Researcher: The target is a bacterial nitrate reductase molybdenum cofactor assembly chaperone: MSMQQSYHALARLFEYPQEREQLLASYDALSSYLRRSGIESRAHLFGEMLENCTLAELQEDYVARFDFNPAAAPYLGHHLYGDNQKKGGYMIQVKQEYGRHDFDAPGDELPDHLGVLLAFLAHLARRGEDGFRREFIEKLVLPGINKLLGSSIERDPSPWLTLVEAAELLCSADCREEATC

The starting binder is an antibody Fv: VH: EVQLVESGGDLVKPGGSLKLSCAASGFTFDDHIMSWVRQTPDKRLEWVATIYSVDGLSYYPDTVKGRFTISRDNAKNTLYLQMSSLKSEDTAMYYCTRIELDEELILAGMDYWGQGTSVTVSS VL: NIMMTQSPSSLAVSAGEKVTMNCKSSQSLLSELFNLNYLAWYQQKPGQSPKLLIYWASTRESGVPDRFTGSGSGTDFTLTISSVQTEDLAVYYCHQSGASYPYTFGGGTKLEIK

Modelled complex:
Amino acid sequence: MSMQQSYHALARLFEYPQEREQLLASYDALSSYLRRSGIESRAHLFGEMLENCTLAELQEDYVARFDFNPAAAPYLGHHLYGDNQKKGGYMIQVKQEYGRHDFDAPGDELPDHLGVLLAFLAHLARRGEDGFRREFIEKLVLPGINKLLGSSIERDPSPWLTLVEAAELLCSADCREEATC
Amino acid sequence: EVQLVESGGDLVKPGGSLKLSCAASGFTFDDHIMSWVRQTPDKRLEWVATIYSVDGLSYYPDTVKGRFTISRDNAKNTLYLQMSSLKSEDTAMYYCTRIELDEELILAGMDYWGQGTSVTVSS
Amino acid sequence: NIMMTQSPSSLAVSAGEKVTMNCKSSQSLLSELFNLNYLAWYQQKPGQSPKLLIYWASTRESGVPDRFTGSGSGTDFTLTISSVQTEDLAVYYCHQSGASYPYTFGGGTKLEIK
């Protein structure tokens, strides 16, 4: 599995669950990349949830954790700025970078959704835009992920949180340029 | 260049046990979802088990659940099927298969099949 | 469980003729998420293991000749061979995987060349 595919897999896992087998395939790809890259994570707790839950149960848990829990909702602009007008500037900046890099954001999601941001990172990795990708992560992604983790860890032992942790680990490894040689 | 080679098929008595192996080469084995499919003497194909690349995630139809265990050794590039409590209806050619994902990680099909190994359950 | 029904069970045609065979599923195989169908076609020649021809109902696997065409959506699928060749003697199986466990195969369509 490549770094591009790991970002893509993780982006899929932050979408509303629609197909259980596709979630399993995406989780498996992510977990394989993390293992091969020597990145220790708790993402196996998410794998256990996939194994033990029906699609309906996963959907209910997703809604409870992401739609009805502001501390865990995966919108980085909110975690960075709350309802401050600076959130609007952040959203515009992110959307502008999508346009500049020919990225069509999936579906009807807001541009600061962590899944959309991860899909953009996969897009940049596929295009070989490594320097910009690392700068974008450092300035526009990791600060938001760290805020999201800080507000979630104290309240929520959910397996979904382990995916946010995996996003931080993957992004941090990418920024350090510690590629496997 | 991708190769899947099954072995371990044999004649066994009902109630017996058997372990099948599949040696994989020509691809990064530990990145791939693997499966077993069997073909009964009447030429029907039946999915038997799937194993994901990590965490022991594995799935079975009710016909073999509790009797068969799929496993893998990623260091040896080898897939296994441990069969127990064998019945005459388990008589089949057993194929090792690789499940394909595209670059968007969308499930496609079983893009490579081994030659098969024959299992006969007879008293 | 998703039942897969193939028709006809067998047919015989002359080389150069067009062949159509059908596969029906008891439930929709359409992925609304990806707007594609989790339906594959496999070819098994005598004495050989199955070979993937088509996935997602209509996408040819690499190396598969253009005369093989998959079509259909939802519950009704068709494999068409536009000009049958002698090497196309085989049993053809449809298969769903990705829609629901357990993954299931059709009973097959045996193609013979007169």
């Amino acid at each position: 599995m490549s770094m591009q595919q790991s970002y893509h897999a993780l982006a899929r896992l932050f979408e509303y669950p629609q197909e259980r087998e596709q979630l399993l395939a995406s989780y498996d790809a992510l977990s394989s990349y993390l293992r091969r890259s020597g990145i220790e994570s708790r993402a196996h707790l998410f794998g256990e949830m996939l194994e033990n839950c029906t699609l309906a149960e996963l959907q209910e848990d997703y809604v409870a954790r992401f739609d009805f829990n502001p501390a865990a909702a995966p919108y980085l602009g909110h975690h960075l700025y709350g309802d401050n007008q600076k959130k609007g500037g952040y959203m515009i900046q992110v959307k502008q970078e999508y346009g500049r890099h020919d990225f069509d954001a999936p579906g009807d999601e807001l541009p600061d959704h962590l899944g959309v941001l991860l899909a953009f990172l996969a897009h940049l990795a596929r295009r070989g835009e490594d320097g910009f990708r690392r700068e974008f992560i450092e300035k526009l992604v990791l600060p938001g992920i760290n805020k999201l983790l800080g507000s979630s860890i104290e309240r929520d032992p959910s397996p979904w949180l382990t995916l946010v942790e995996a996003a931080e680990l993957l992004c941090s490894a990418d920024c350090r340029e510690e590629a496997t040689c | 260049e991708v190769q899947l080679v099954e072995s371990g098929g044999d004649l066994v008595k009902p109630g017996g046990s058997l372990k099948l192996s599949c040696a994989a080469s020509g691809f990064t084995f530990d990145d791939h979802i693997m499966s077993w499919v069997r073909q009964t003497p009447d030429k029907r194909l039946e999915w038997v088990a799937t194993i994901y690349s990590v965490d022991g995630l594995s799935y079975y139809p009710d016909t073999v659940k509790g009797r068969f265990t799929i496993s893998r050794d990623n260091a040896k590039n080898t897939l296994y099927l441990q069969m127990s409590s064998l019945k005459s209806e388990d008589t089949a050619m057993y194929y090792c298969t690789r499940i394909e994902l595209d670059e968007e990680l969308i499930l496609a099909g079983m893009d490579y099949w081994g030659q098969g190994t024959s299992v006969t359950v007879s008293s | 469980n998703i039942m897969m029904t193939q028709s006809p069970s067998s047919l015989a045609v002359s080389a150069g003729e067009k062949v159509t065979m059908n596969c029906k599923s008891s439930q929709s195989l359409l992925s609304e998420l990806f707007n594609l169908n989790y339906l594959a076609w496999y070819q098994q020649k005598p004495g050989q293991s199955p070979k993937l021809l088509i996935y997602w109902a209509s996408t040819r696997e690499s190396g598969v000749p253009d005369r093989f065409t998959g079509s259909g959506s939802g519950t009704d699928f068709t494999l068409t061979i536009s000009s049958v060749q002698t090497e196309d003697l085989a049993v053809y199986y449809c298969h769903q995987s990705g829609a629901s466990y357990p993954y299931t195969f059709g009973g097959g369509t045996k193609l013979e060349i007169k």

Where do they meet?

Modeller: On a mostly helical face. H: and L: mark the heavy and light chains, each numbered sequentially; unprefixed residues are the target's. CDR-H1 lies by Met1, Ser32 and Arg36, and CDR-H2 runs along Leu24, Tyr27 and Asp28 toward Glu51. CDR-H3 reaches His8 and Arg12, while the light chain covers Gln18, Glu19, Glu21 and Gln22. Every structure and outcome here is a computed prediction, with no binding measurements behind it.

Researcher: Any predicted binding penalty from H:p.Leu105Glu + H:p.Ile106Tyr?

Modeller: Yes, a large one. In CDR-H3, H:Leu105 packs against Gln5, His8, Ala9 and Ala29, while H:Ile106 only grazes Arg12 and Gln22. The variant has no reliable placement. Burying a charge beside those alanines may be costly, but either edit could be responsible.

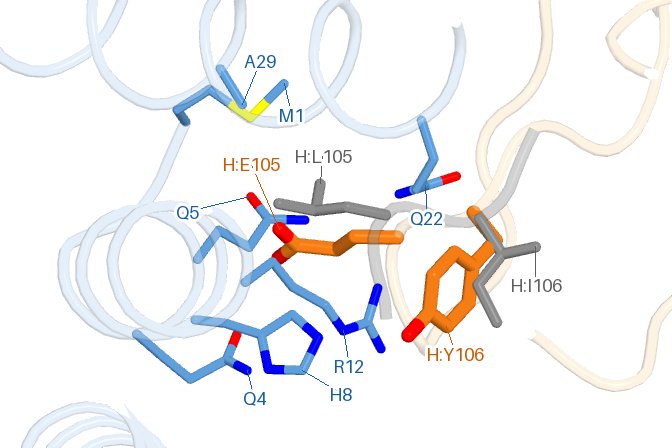
H:p.Leu105Glu + H:p.Ile106Tyr overlaid on the earlier pose near His8, Arg12 and Gln22, with old side chains gray, new ones orange and target residues blue. Each close-up shows one of several predicted models, with close polar atoms joined by dashes; the text counts only contacts that most of the models share.

Researcher: Judge H:p.Leu105Tyr alone: does modelled binding drop?

Modeller: Yes, steeply. Leucine's packing gives way to an uncertain pose. The space by Ala9 and Ala29 may suit a large ring poorly.

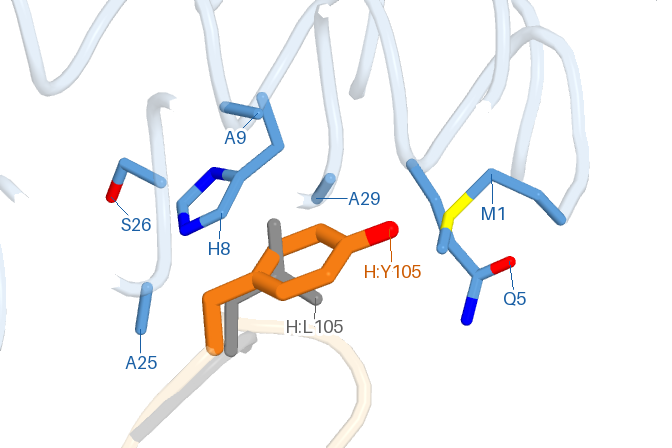
H:p.Leu105Tyr with His8, Ala9 and Ala29.

Researcher: Is L:p.Leu33Phe expected to keep, gain or lose binding?

Modeller: Likely to lose it. This CDR-L1 leucine rests on Gln18 and Glu19; phenylalanine keeps only Gln18, although L:Phe34 picks up Glu19. The rigid ring perhaps fits this edge less well.

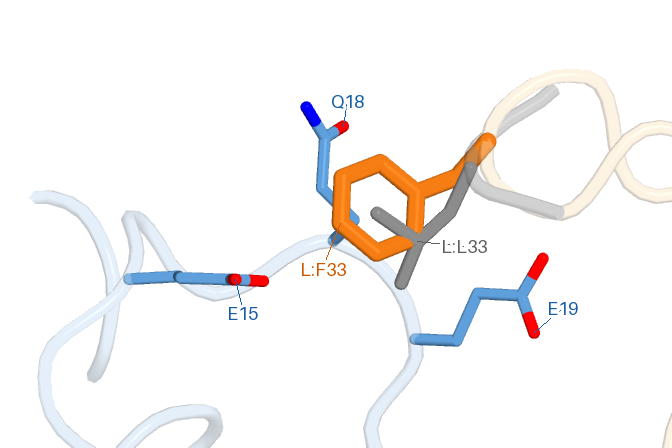
L:p.Leu33Phe with Glu15, Gln18 and Glu19.

Researcher: Does H:p.Asp31Met bring stronger predicted binding than the best design so far?

Modeller: No, about the same, so the starting design stays. The CDR-H1 aspartate hydrogen-bonds to Ser32 and the Met1 backbone and forms a salt bridge with Arg36. Methionine instead packs against those residues and Tyr33. Neighbouring H:Asp30 takes over the salt bridge, which may compensate.

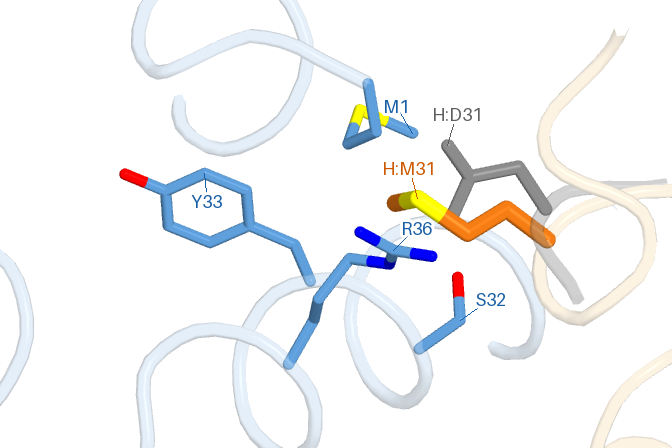
H:p.Asp31Met with Met1, Ser32, Tyr33 and Arg36.

Researcher: Assume H:p.Tyr59Gly + L:p.Tyr101Phe. Is binding predicted to drop?

Modeller: No, it stays roughly level, and neither edit is kept. Glycine gives up CDR-H2 packing on Leu24. In CDR-L3, phenylalanine still lies against Glu21 but lacks the backbone hydrogen bond to it. H:Leu107 gains a backbone bond to Gln22, and H:Asp31 stops packing on Met1. Neither tyrosine seems essential, though the effects could offset each other.

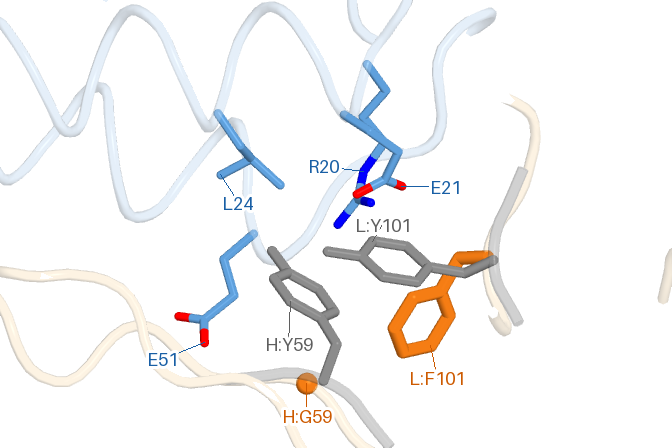
H:p.Tyr59Gly + L:p.Tyr101Phe with Glu21, Leu24 and Glu51.

Researcher: Any modelled penalty from H:p.Ser53His + L:p.Ser100Tyr?

Modeller: Yes, a severe one. H:Ser53 in CDR-H2 bonds to Asp28 through both backbone and side chain, while L:Ser100 in CDR-L3 merely brushes Glu21. With rings replacing both, no dependable pose emerges. Crowding is plausible at either site.

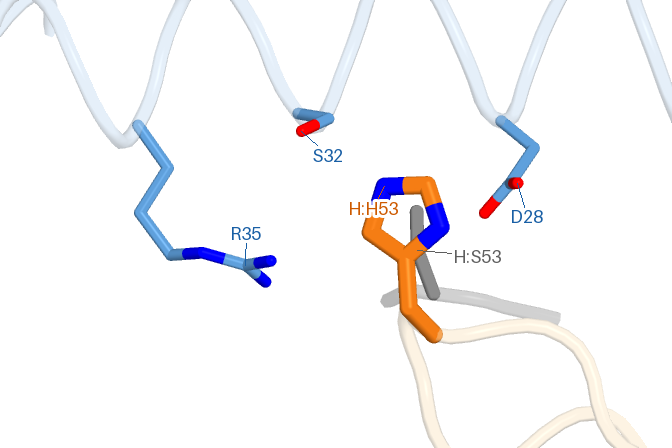
H:p.Ser53His with Asp28, Ser32 and Arg35.

Researcher: Judge H:p.Asp55Glu: does predicted binding drop?

Modeller: No, it climbs, making this the best design so far. The CDR-H2 aspartate packs against Tyr27 and hydrogen-bonds to it. The longer glutamate holds no steady contact, and H:Val54 loses its packing on Ser31. The contacts don't explain this gain.

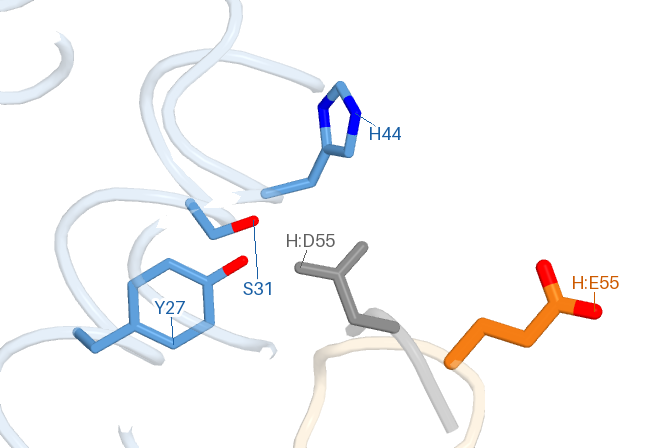
H:p.Asp55Glu with Tyr27, Ser31 and His44.

Researcher: With that carried forward, should H:p.Tyr52Glu + L:p.Gly98Ala keep, gain or lose binding?

Modeller: It is expected to lose a great deal. H:Tyr52 in CDR-H2 lies across Leu24 and Asp28; L:Gly98 in CDR-L3 hardly reaches Glu21. The variant's pose is unresolved. Trading a packing ring for a negative charge beside Asp28 looks unfavourable, although the alanine could contribute.

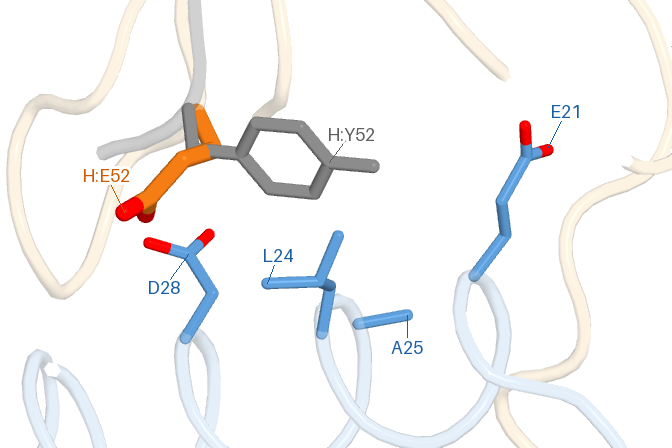
H:p.Tyr52Glu overlaid on the earlier pose with Glu21, Leu24, Ala25 and Asp28.

Researcher: Does H:p.Asp31Gly strengthen computed binding?

Modeller: No, it roughly matches the best design so far and is set aside. The bond to Met1 and the bridge to Arg36 go, leaving only glancing contact, while H:Asp30 pairs with Arg35. As with methionine, that neighbouring acid may cover the loss.

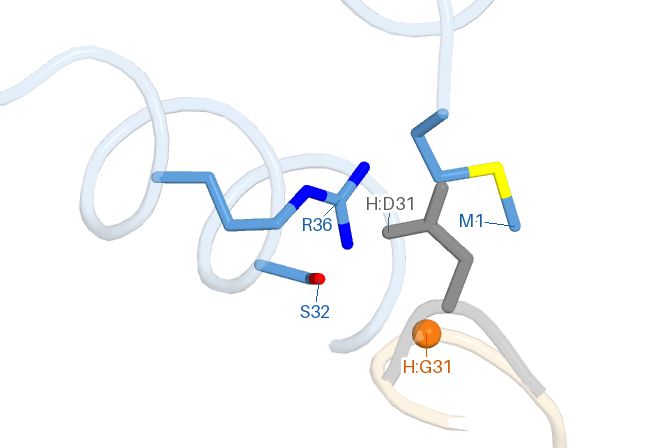
H:p.Asp31Gly with Met1, Ser32 and Arg36.

Researcher: Assume H:p.Ile106Pro + L:p.Phe34Trp. Is binding predicted to drop?

Modeller: Yes, sharply. L:Phe34 in CDR-L1 packs on Arg12 and Gln22, which H:Ile106 just skims. The variant cannot be placed with confidence. Proline might distort CDR-H3, or tryptophan might overfill the space they share.

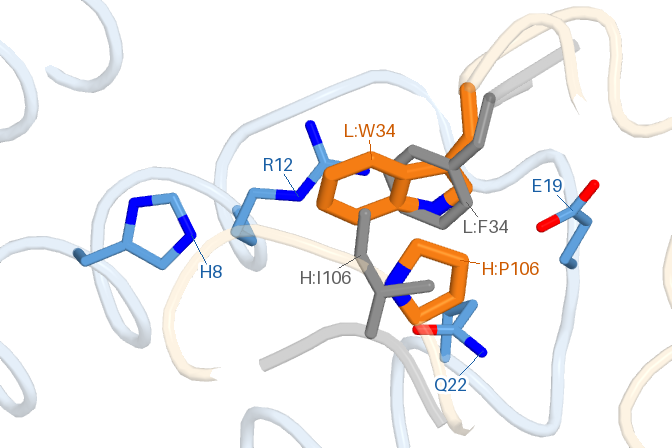
H:p.Ile106Pro + L:p.Phe34Trp with His8, Arg12, Glu19 and Gln22.

Researcher: Any predicted penalty from H:p.Val54Leu + L:p.Tyr101Leu?

Modeller: Yes, a clear one. At H:54, leucine keeps the backbone bond to Asp28 but shifts its packing from there to Tyr27 and Ser31. L:Leu101 still touches Glu21, without the backbone bond. Phenylalanine lost that bond too with no net cost, so altered shape at either position seems a likelier cause.

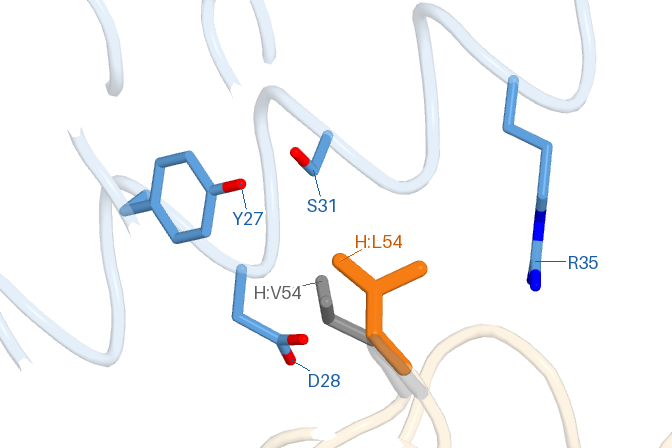
H:p.Val54Leu with Tyr27, Asp28, Ser31 and Arg35.

Researcher: Judge H:p.Leu105Phe + L:p.Phe34Tyr: does modelled binding drop?

Modeller: Yes, a long way. H:Phe105 keeps leucine's contacts and adds Met1 and Gln5. L:Tyr34 adds a hydrogen bond to Arg12 and packing on Glu19, which L:Leu33 loses. H:Glu104 gains a salt bridge to Arg12 but loses its backbone bond to His8. These richer contacts don't account for the drop. A ring at H:105 is suspect, given the tyrosine result, but this pair cannot isolate it.

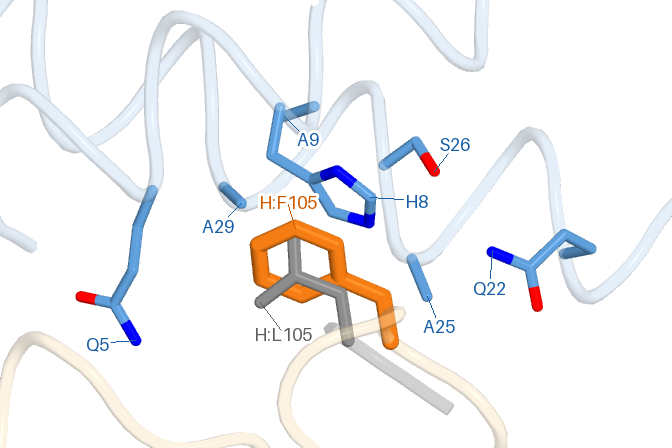
H:p.Leu105Phe with Gln5, His8, Ala9, Gln22 and Ala29.

Researcher: Is H:p.Leu57Arg expected to keep, gain or lose binding?

Modeller: Likely to gain, and it becomes the best design so far. The CDR-H2 leucine packs on Tyr27 and Glu51. Arginine forms a salt bridge with Glu51, lies against Gly47 and hydrogen-bonds to its backbone. A long, positive side chain plausibly suits this acidic patch better. Nearby, H:Glu55 now bonds to Tyr27, and H:Val54 moves its packing from Asp28 to Ser31 and Ser32.

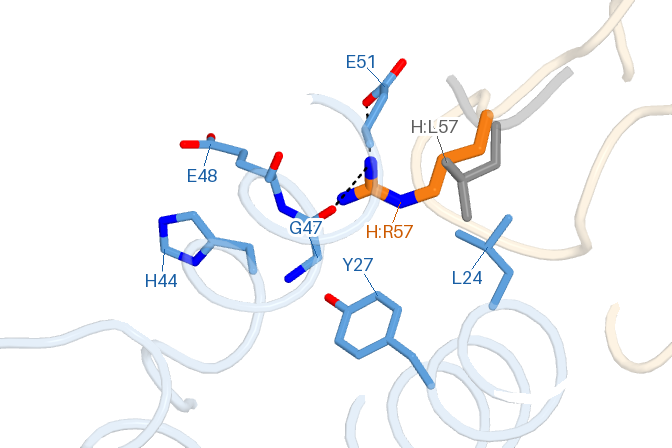
H:p.Leu57Arg with Tyr27, Gly47, Glu48 and Glu51.

Researcher: Building on that, does L:p.Leu33Glu bring stronger predicted binding?

Modeller: No, it is about equal and isn't adopted. Packing moves from Glu19 to Gln18, and the new charge sits close to Glu15 and Glu19. Repulsion would be natural, but water may screen it at this edge.

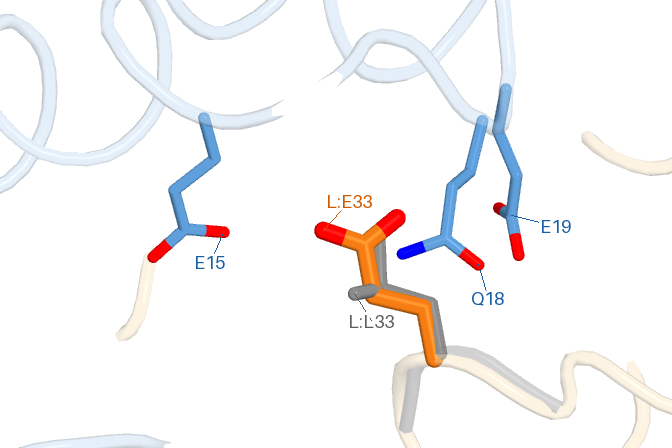
L:p.Leu33Glu with Glu15, Gln18 and Glu19.

Researcher: Assume H:p.Ser53Ala. Is binding predicted to drop?

Modeller: No, it stays about level, and serine remains. Alanine loses the side-chain bond to Asp28, retains the backbone one and adds a backbone bond to Arg35. Small size and backbone placement may matter more here than the hydroxyl.

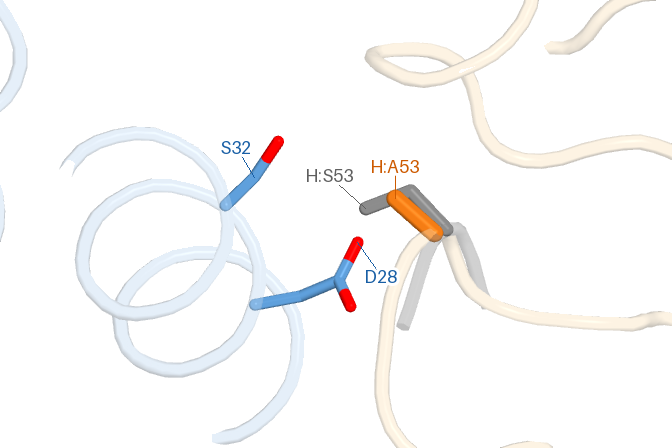
H:p.Ser53Ala with Asp28 and Ser32.

Researcher: Any modelled penalty from H:p.Leu105Ala + H:p.Ala108Val?

Modeller: None; it's a bonus, and both edits are kept. H:Ala105 sheds leucine's packing on Met1, Gln5, His8, Ala9 and Ala29, keeps the backbone bond to Gln22 and adds one to Arg12. H:108 has no steady target contact before or after.

Elsewhere, backbone bonds form from H:Asp102 to Gln5 and H:Ser53 to Arg35, and H:Val54 packs on Asp28 again. H:Glu104 loses its backbone bond to His8, H:Glu55 a bond to Ser31, and H:Leu107 its packing on Glu21. Alanine may let CDR-H3 settle differently, or valine may shape the loop; the credit cannot be divided.

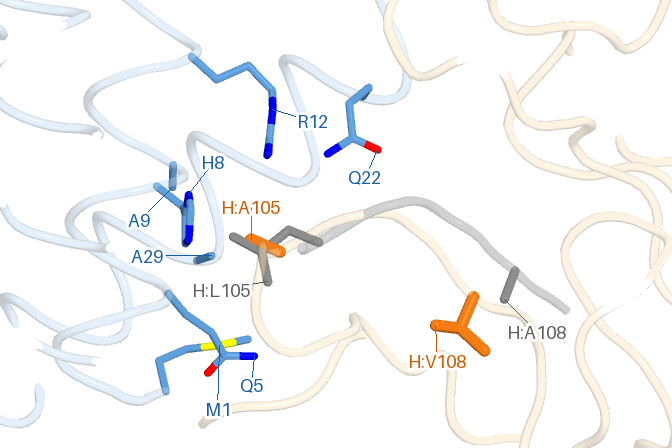
H:p.Leu105Ala + H:p.Ala108Val with Gln5, His8, Arg12 and Gln22.

Researcher: Which design is best overall?

Modeller: The one carrying H:p.Asp55Glu + H:p.Leu57Arg + H:p.Leu105Ala + H:p.Ala108Val, predicted to bind far better than the start, with a confidently modelled interface: VH: EVQLVESGGDLVKPGGSLKLSCAASGFTFDDHIMSWVRQTPDKRLEWVATIYSVEGRSYYPDTVKGRFTISRDNAKNTLYLQMSSLKSEDTAMYYCTRIELDEEAILVGMDYWGQGTSVTVSS VL: NIMMTQSPSSLAVSAGEKVTMNCKSSQSLLSELFNLNYLAWYQQKPGQSPKLLIYWASTRESGVPDRFTGSGSGTDFTLTISSVQTEDLAVYYCHQSGASYPYTFGGGTKLEIK

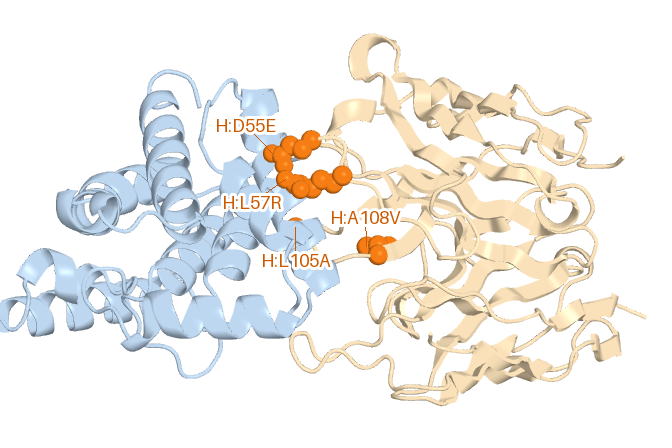
The final complex, with the target pale blue, the binder pale orange and side chains that differ from the start as orange spheres.

Researcher: What does this target want from a binder?

Modeller: Along Leu24 to Ser32, the predictions favor the ring of H:Tyr52, a small residue at H:53 and compact H:Val54, with backbone bonds to Asp28. They prefer glutamate to aspartate at H:55, and a long positive side chain at H:57 to meet Gly47 and Glu51.

In CDR-H3, they favor backbone bonding to Gln5, Arg12 and Gln22, with alanine at H:105 paired with valine at H:108. The best design also retains L:Phe34 against Arg12 and Gln22, L:Ser31 and L:Tyr38 bonding to Glu19, and a ring at L:101 against Glu21. H:31 is tolerant, and L:33 accepts leucine or glutamate better than phenylalanine.

Avoid aromatic bulk at H:105. Be wary of acids at H:52 or H:105, a ring at H:53, and changes to H:106 or L:34, though that evidence comes only from paired edits. Extra contacts alone do not ensure better predicted binding.